Client: The patch I want an antibody Fv to hold is crowded with acidic side chains, with a few greasy ones between them and a histidine and an arginine close by. How does a binder satisfy that much negative charge and still bury something? The target is a nucleotidyltransferase domain-containing protein from Halobacteria.
Target sequence: MRLSETNLRRLRDLCLEHYREEESNIRSIILYGGAAKNFVGDEHEPGDFDLNVFFSDQASISSTHGRPEIIGEYDDLEVEVMRNRVPDGMSVRQYVEAQDSKRWRRIREEPIVCIYPGIKRETWE
Starting VH and VL: VH: QVQLVQSGAEVKKPGASVKLSCKASGYRLKRVYIHWVRQAPGQSLEWLGWILLKNGNTQYSQKFQDRVTITRDTSARTSYMELSSLRSGDTAVYFCARTEYVGAYVILGYWGKGTLVTVSS VL: DIQMTQSPDSLAVSLGERATINCKSSQSLLDSNKGRNALAWYQQKPGQPPKVLIYWASRRLSGVPDRFSASGSGTDFTLTISSLQAADVAVYYCHQSLNGRFTFGQGTKVEIK

Predicted complex (target, then binder):
């Protein structure tokens, strides 16, 4: 199965509904992992839907420091979120480049797709 | 589509044990919990426990922990529930249910049709 | 285990009238990490397994009619059916899921008066 823009809009909407109390503080929602690879050309089916959600510093939520949170299901796969609170004055790209964990190094080297505020390949916001 | 297929009805005498099965299919999720819940005729739902199919970890209701054992066969995507030292009060329909994630909340979203266990003296 | 007590045990309400079901837990259901209460409401019709109506104490599951609403926090929770319909005749259960341990209330049977 190949993911479409309609599928990405559904994932975006699920994520926005989950965080509706903080929607004005969401800077971007980024699809990564197998689903992002599938959308950009790889025929491999994803095992889940992996999202990074980037919030402004004004959000009342904390960044994820452990396992992703499962926020729901889409197409019988888990939708997993890593929350990221971006300091004021920093772009999402700058924030991502400043992360030095093994997980972030891998994410930066693989395809990503911004799905909020708009669908764009290979951009963080 | 998710399906939970349960084993057939059982008739047991007091003091015996019963082992029920629940085969889960139609899902691709990595972390699937199977819950066991019973309901005596005309009575409330009672949670018995859950098992995580991936690794076999269990949690049991305090009321039933001394008599219930929940196991799994990962290759068959099947959970088993054994209730020992049966008494007439254990006559009930025994359901298995699978978790569903909604808004970072875990609900029992998929249910089997239930297995009637009758304990008669 | 956390005890869940519903009131009333049964309720007869005229069509179009309001039905109110209360649920009380023996301890707070607040999930401090998420700031939300780990309480759900289930509906069970005869011969059927239960289905969820409400999660996180007040959020309706997709497809659940607007006449169902719920509120509460800590230990006291309420399910309201604003205008009872024939299809709403069922047993309603509150259900807690705090800390990986689960408890149903004893149920409230709702009937047409």

Consultant: Those two demands compete, because charged groups lose water when they are buried and need partners in return. We can take the swaps mutant by mutant, each against the parent, meaning the best design so far. Both the structures and the verdicts here are computed; nobody has measured this binding. Residues are numbered straight along each chain.

Client: Start with VH Tyr101 to Phe together with VL Arg36 to Asn.

Consultant: In the parent, VH Tyr101 lies against the target's Ile70, Gly72 and Glu73, and its backbone hydrogen-bonds to Glu73. VL Arg36 forms a salt bridge with the target's Glu21. The double mutant comes out behind in the prediction, so the parent stays. Its modelled pose is too uncertain to read new contacts from. Phe keeps the ring, so the likelier cost is Asn's missing positive charge opposite Glu21, though the swaps aren't separated.

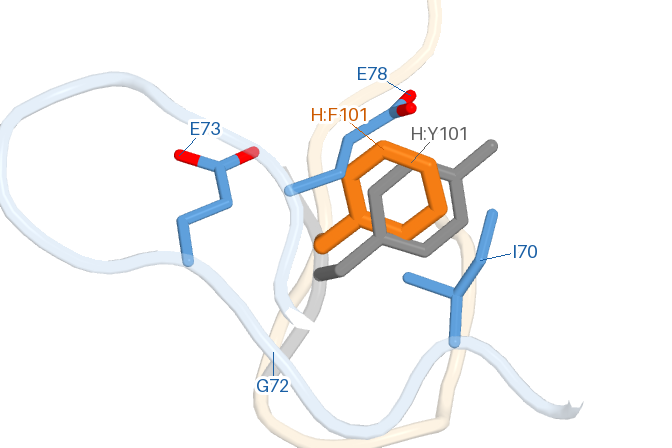
VH Tyr101 to Phe near target Ile70, Gly72, Glu73 and Glu78, with the old side chain gray, the new one orange and the target blue. Dashes in these pictures mark polar contacts in a single prediction; the text goes by what most predictions agree on, which may be fewer bonds.

Client: What about the first VH loop, with Arg28 to Phe and Lys30 to Asn?

Consultant: Arg28 is salt-bridged to the target's Glu45 and Asp75, hydrogen-bonds to the backbone of Asp75 and rests on Leu77; its own backbone reaches Asp76. Lys30 pairs with Asp48. Here too the prediction puts the mutant behind, and the parent is kept. No reliable new contacts emerge. The likely reason is that two positive charges vanish in front of acids.

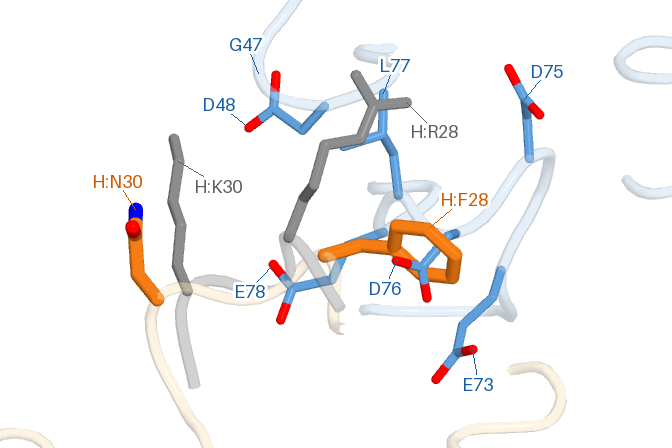
VH Arg28 to Phe and Lys30 to Asn, laid onto the earlier design's pose, near target Glu45's neighbour Gly47, Asp48, Asp75, Asp76 and Leu77.

Client: Now the third VH loop: Tyr101 to Arg, plus Gly103 to Leu.

Consultant: Tyr101 has the packing just described, while Gly103 shares a backbone-to-backbone hydrogen bond with the target's Ile71. This mutant falls behind the parent in the prediction and is dropped. Its placement is not dependable enough to list contacts. One plausible cause is bulk: Leu puts a sizeable side chain where Gly has none.

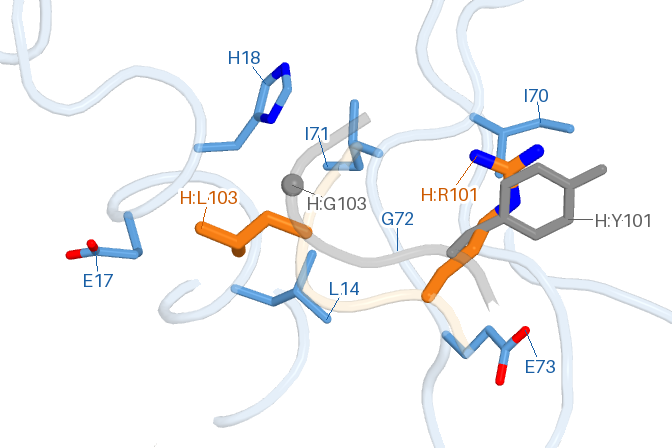
VH Tyr101 to Arg and Gly103 to Leu near target His18, Ile70, Ile71 and Glu73.

Client: Try VH Leu29 to Phe with Tyr101 to Asn.

Consultant: Leu29 nestles against the target's Glu73, Leu77 and Glu78; Tyr101 still covers Ile70, Gly72 and Glu73. Behind again, says the prediction, and the parent remains. The new contacts can't be trusted. Asn is small and polar, so it probably can't replace the aromatic surface of Tyr101; what Phe29 contributes is unresolved.

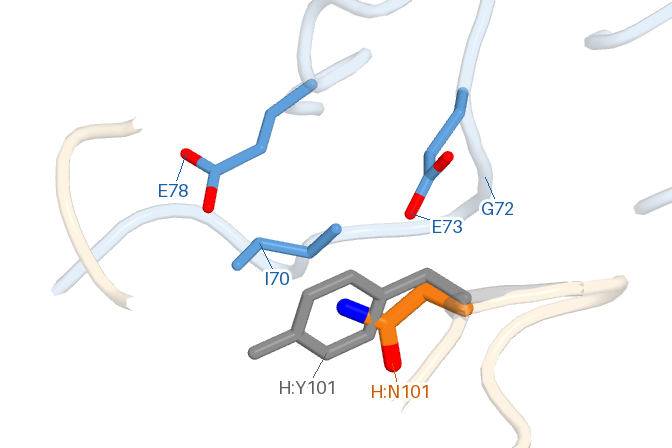
VH Tyr101 to Asn, laid onto the earlier design's pose, near target Ile70, Gly72, Glu73 and Glu78.

Client: And two residues at the fringe, VH Tyr27 to His and VL Lys34 to Tyr?

Consultant: Tyr27 only grazes the target's Asp76, and Lys34 only grazes Glu69. Even so, the mutant comes out behind in the prediction, leaving the parent in place. The model offers no settled position for either new side chain, and such slight original contacts don't explain the loss.

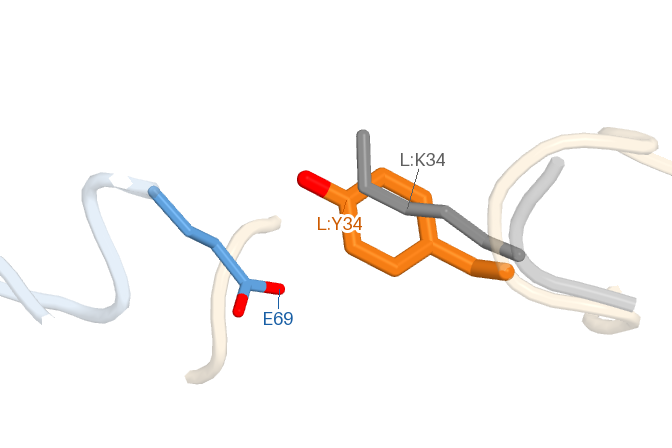
VL Lys34 to Tyr beside target Glu69.

Client: Next, a triple: VH Glu100 to Gln, VH Gly103 to Ser and VL Gly100 to Ser.

Consultant: VH Glu100 sits near the target's Glu73, like charge facing like. Gly103 has its backbone bond to Ile71, and VL Gly100 has no lasting target contact. The triple mutant comes out ahead in the prediction and becomes the parent. Ser103 keeps the Ile71 bond and adds hydrogen bonds to His18 from both backbone and side chain. Gln100 merely brushes Glu73, and VL Ser100 still touches nothing. The added polar contacts may help, as may removing a repelling charge; the trial can't divide the credit.

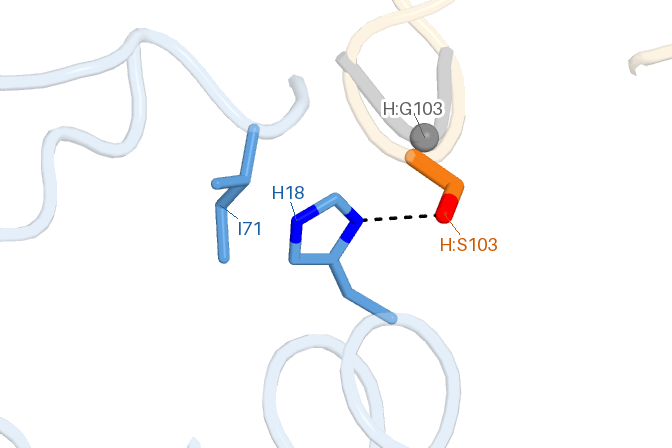
VH Gly103 to Ser near target His18 and Ile71.

Client: From that parent, VH Arg98 to Lys, Tyr101 to Arg and Ser103 to Phe.

Consultant: Arg98 now bridges to the target's Glu73 and Asp76, Tyr101 packs as before, and Ser103 holds His18 and Ile71. This one lands far behind in the prediction, and the parent stands. No new contact is dependable. Lys preserves the charge at 98, so the loss more likely involves the missing Tyr ring or the bulky, nonpolar Phe, but the three swaps are entangled.

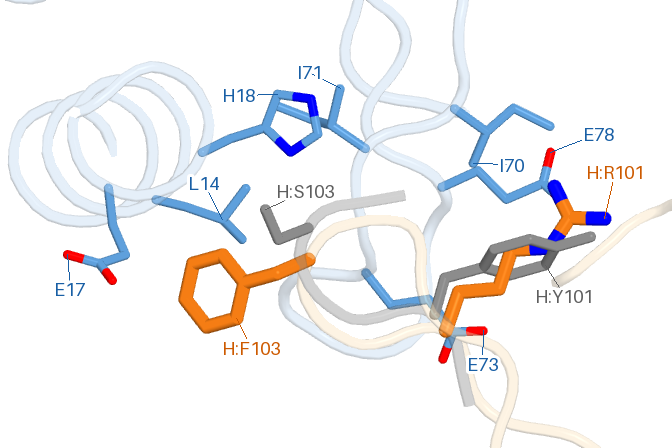
VH Tyr101 to Arg and Ser103 to Phe near target His18, Ile70, Ile71 and Glu73.

Client: Does Ser103 to Tyr, which has a hydroxyl, fare differently? It comes with VL Arg59 to Gly.

Consultant: Ser103 has the same His18 and Ile71 bonds. VL Arg59 pairs with the target's Glu21 and hydrogen-bonds to the backbone of Glu17, despite sitting near Arg20, a like charge. The mutant is far behind in the prediction, so it goes no further. Its new contacts are unclear. Tyr is much larger than Ser, and Gly gives up the charge facing Glu21; either could contribute.

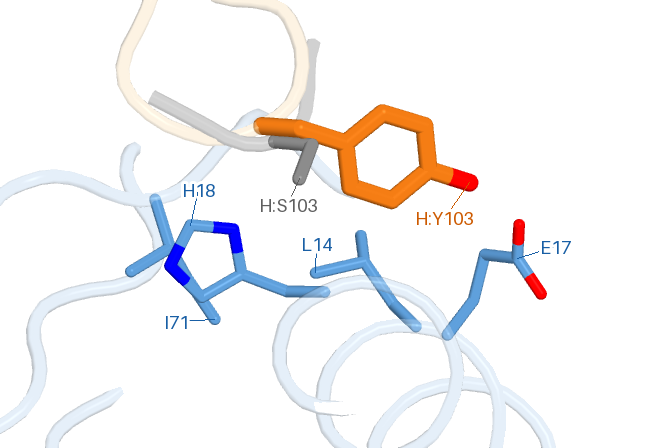
VH Ser103 to Tyr near target Leu14, Glu17, His18 and Ile71.

Client: Then VH Leu29 to Lys, Arg31 to Ser and Ala104 to Asp.

Consultant: Leu29 packs along the target's Glu73, Asp76, Leu77 and Glu78. Arg31 scarcely meets Glu78. Ala104 lies on Glu69 and shares a backbone-to-backbone hydrogen bond with Ile71. Again the prediction places the mutant behind, and the parent holds. No new contacts can be read with confidence. Asp104 would set a negative charge near Glu69, a likely penalty, though not an isolated one.

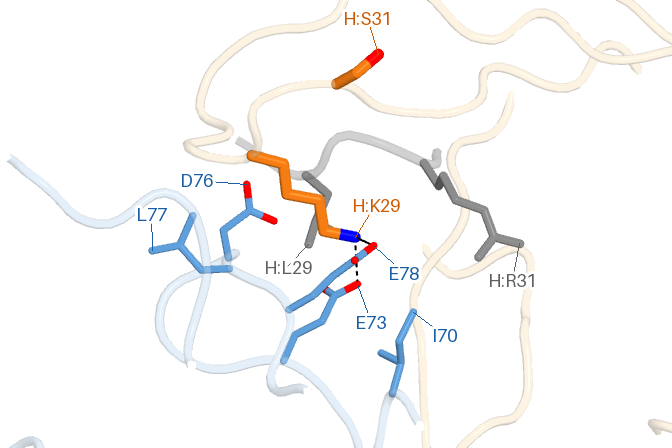
VH Leu29 to Lys and Arg31 to Ser near target Glu73, Asp76, Leu77 and Glu78.

Client: Consider VH Thr99 to Ile with Ile107 to Leu.

Consultant: Thr99 just brushes the target's Glu73, and Ile107 has no steady contact. The pair comes out ahead in the prediction and is carried forward. Neither new side chain gains a contact of its own. Instead, in the first VH loop, the backbone of Leu29 now bonds to that of Asp76, and the backbones of Lys30 and Arg31 bond to Glu78. How the swaps bring that about isn't visible in the contacts.

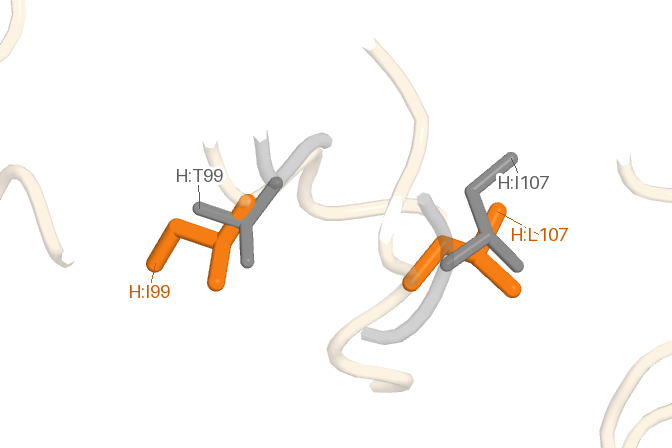
VH Thr99 to Ile and Ile107 to Leu, with no target residue close enough to be drawn.

Client: Would larger aromatics do more? Say VH Leu29 to Tyr and Tyr101 to Trp.

Consultant: Leu29 has its four-residue packing plus the Asp76 backbone bond, and Tyr101 its usual contacts. The mutant comes out behind in the prediction, and the parent is retained. Trp101 reproduces Tyr101's contacts. Tyr29 keeps the packing and gains a hydrogen bond to Glu73, as does VH Tyr110, but the Asp76 bond goes. So do Lys30's salt bridge with Asp48 and the backbone bonds of Lys30 and Arg31 to Glu78. Losing that charge pair may outweigh the gains.

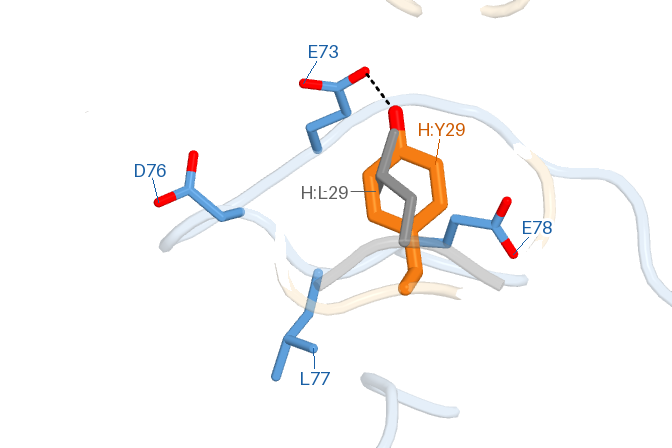
VH Leu29 to Tyr near target Glu73, Asp76, Leu77 and Glu78.

Client: Go smaller, then: VH Leu29 to Ala, with Ile99 to Leu.

Consultant: Leu29 has the contacts just named, and Ile99 only skims Glu73. Smaller also ends up behind in the prediction, with no change of parent. Ala29 keeps backbone bonding to Asp76 but loses the packing; Leu99 still skims Glu73. Arg31 gains a salt bridge with Glu78, yet Arg98 loses its own with Glu73, and the backbone bonds from Lys30 and Arg31 to Glu78 disappear. Ala's shorter side chain probably covers too little.

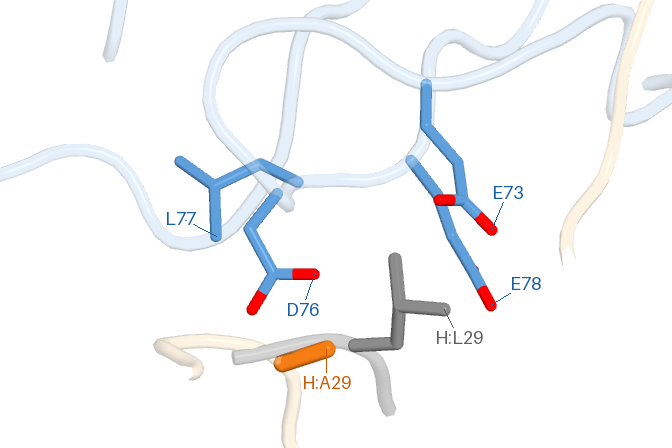
VH Leu29 to Ala near target Glu73, Asp76, Leu77 and Glu78.

Client: A charge-preserving swap next, VH Lys30 to Arg, alongside VL Arg36 to Tyr.

Consultant: Lys30 pairs with Asp48, and both packs on Glu78 and reaches it through its backbone. VL Arg36 bridges to Glu21 and hydrogen-bonds to the backbone of His18. The prediction has this mutant behind, so the parent continues. Arg30 keeps the Asp48 salt bridge but loses its Glu78 contacts. Tyr36 makes only a hydrogen bond to Glu21, and VL Arg59 loses its salt bridge there. An uncharged Tyr is probably a poor stand-in for Arg beside that acid.

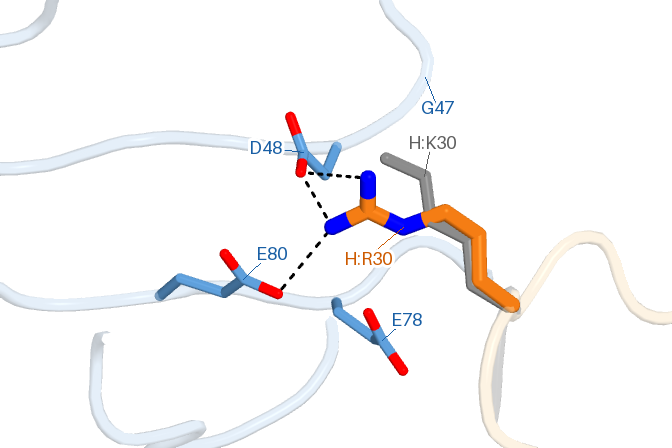
VH Lys30 to Arg near target Gly47, Asp48, Glu78 and Glu80.

Client: What of VH Arg31 to His and VL Lys34 to Gln?

Consultant: Arg31 packs on the target's Ile70, bridges to Glu80 and bonds to Glu78 through its backbone; Lys34 barely meets Glu69. This mutant comes out ahead in the prediction and is the new parent. His31 keeps the backbone bond, adds a side-chain hydrogen bond to Glu78 and packs there, giving up Ile70 and Glu80. Gln34 hydrogen-bonds to Glu69. VH Arg28 loses its bridge to Glu45, so the new polar contacts perhaps more than compensate.

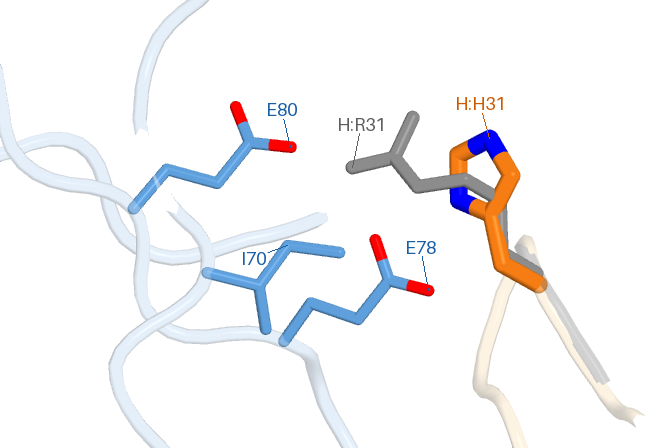
VH Arg31 to His near target Ile70, Glu78 and Glu80.

Client: Now VH Tyr27 to Trp and Arg98 to Tyr.

Consultant: Tyr27 has no steady contact in this parent; Arg98 bridges to Glu73. The mutant slips behind in the prediction and is set aside. Trp27 and Tyr98 both lack steady target contacts. Lys30 gains packing on Asp48, but Arg28 loses its backbone bond to Asp76 and VL Arg36 a hydrogen bond to His18. The lost positive charge opposite Glu73 is a likely factor.

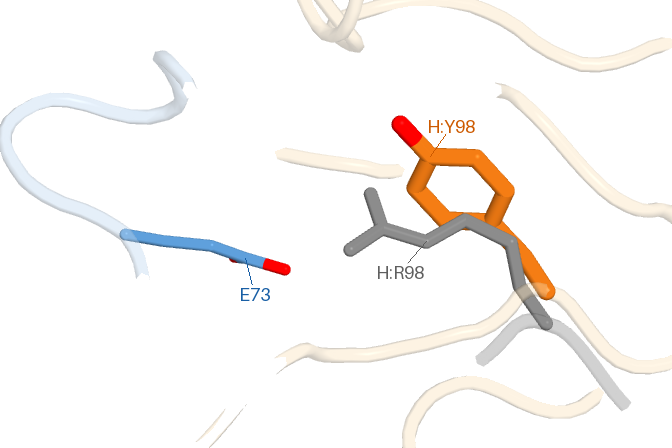
VH Arg98 to Tyr near target Glu73.

Client: And VH Val106 to Lys with VL Asn99 to Ser, both away from the target?

Consultant: Neither original residue has a steady target contact. The mutant comes out ahead in the prediction and takes over as parent. Lys106 and Ser99 don't touch the target steadily either. VH Arg28 regains its salt bridge with Glu45, but the contacts don't show why these swaps would restore it.

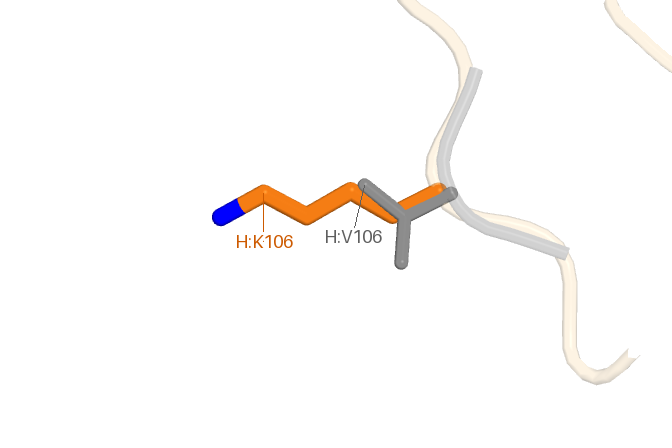
VH Val106 to Lys, with no target residue close enough to be drawn.

Client: Take VH Leu29 to Ser and VL Arg36 to Ser.

Consultant: Leu29 packs on Glu73, Leu77 and Glu78 and shares its backbone bond with Asp76. VL Arg36 bridges to Glu21 and hydrogen-bonds to His18, side chain and backbone alike. The mutant drops far behind in the prediction, and the parent survives. Ser29 hydrogen-bonds to and packs on Glu78 alone; Ser36 touches nothing steadily. Lys30 and His31 also lose their backbone bonds to Glu78, and His31 its packing on Ile70. Losing both greasy cover and a charge is the probable cause.

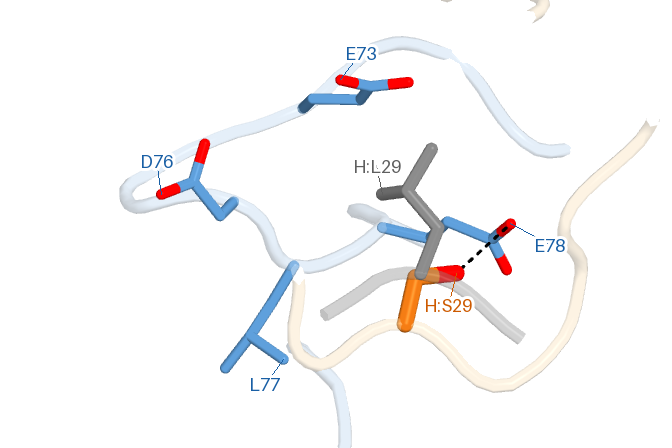
VH Leu29 to Ser near target Glu73, Asp76, Leu77 and Glu78.

Client: So which design finishes best?

Consultant: The parent carrying VH Lys106 and VL Ser99, along with every swap kept before them. It comes out far ahead of the starting design in the prediction.
Final VH and VL: VH: QVQLVQSGAEVKKPGASVKLSCKASGYRLKHVYIHWVRQAPGQSLEWLGWILLKNGNTQYSQKFQDRVTITRDTSARTSYMELSSLRSGDTAVYFCARIQYVSAYKLLGYWGKGTLVTVSS VL: DIQMTQSPDSLAVSLGERATINCKSSQSLLDSNQGRNALAWYQQKPGQPPKVLIYWASRRLSGVPDRFSASGSGTDFTLTISSLQAADVAVYYCHQSLSSRFTFGQGTKVEIK

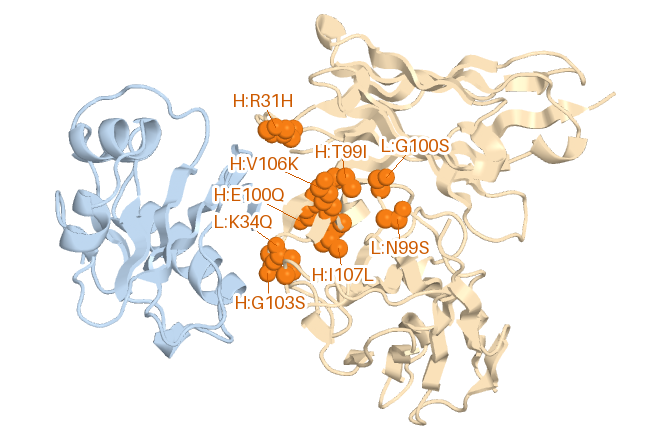
The whole final complex, with the target pale blue, the binder pale orange and the side chains that differ from the start as orange spheres.

Client: What does this target want from a binder?

Consultant: The predictions favor positive charge placed against particular acids: VH Arg28 facing Glu45 and Asp75, Lys30 facing Asp48, Arg98 facing Glu73, and VL Arg36 and Arg59 facing Glu21. Every mutant that neutralizes one of these falls behind, always with a second swap present. Charge alone may not suffice, since the mutants with Lys98 or Arg30 also lose, again in company.

Between the charges, keep VH Leu29 and Tyr101. Phe, Lys, Tyr, Ala and Ser at 29 all sit in losing mutants, as do Phe, Arg, Asn and Trp at 101, though none is tested alone. At VH 103, stay small: Ser appears in a winning mutant and reaches His18, while Leu, Phe and Tyr appear only in losing ones. VH Ala104 suits its place by Glu69, where an added acid looks risky. Polar, uncharged or weakly basic side chains can also serve, as VH His31 does at Glu78 and VL Gln34 at Glu69.

Avoid acids facing this acidic surface, bulk at VH 103, and trading a paired Arg for a neutral residue. Leave room for surprises too: two of the winning mutants change residues with little or no target contact, and their benefit remains unexplained.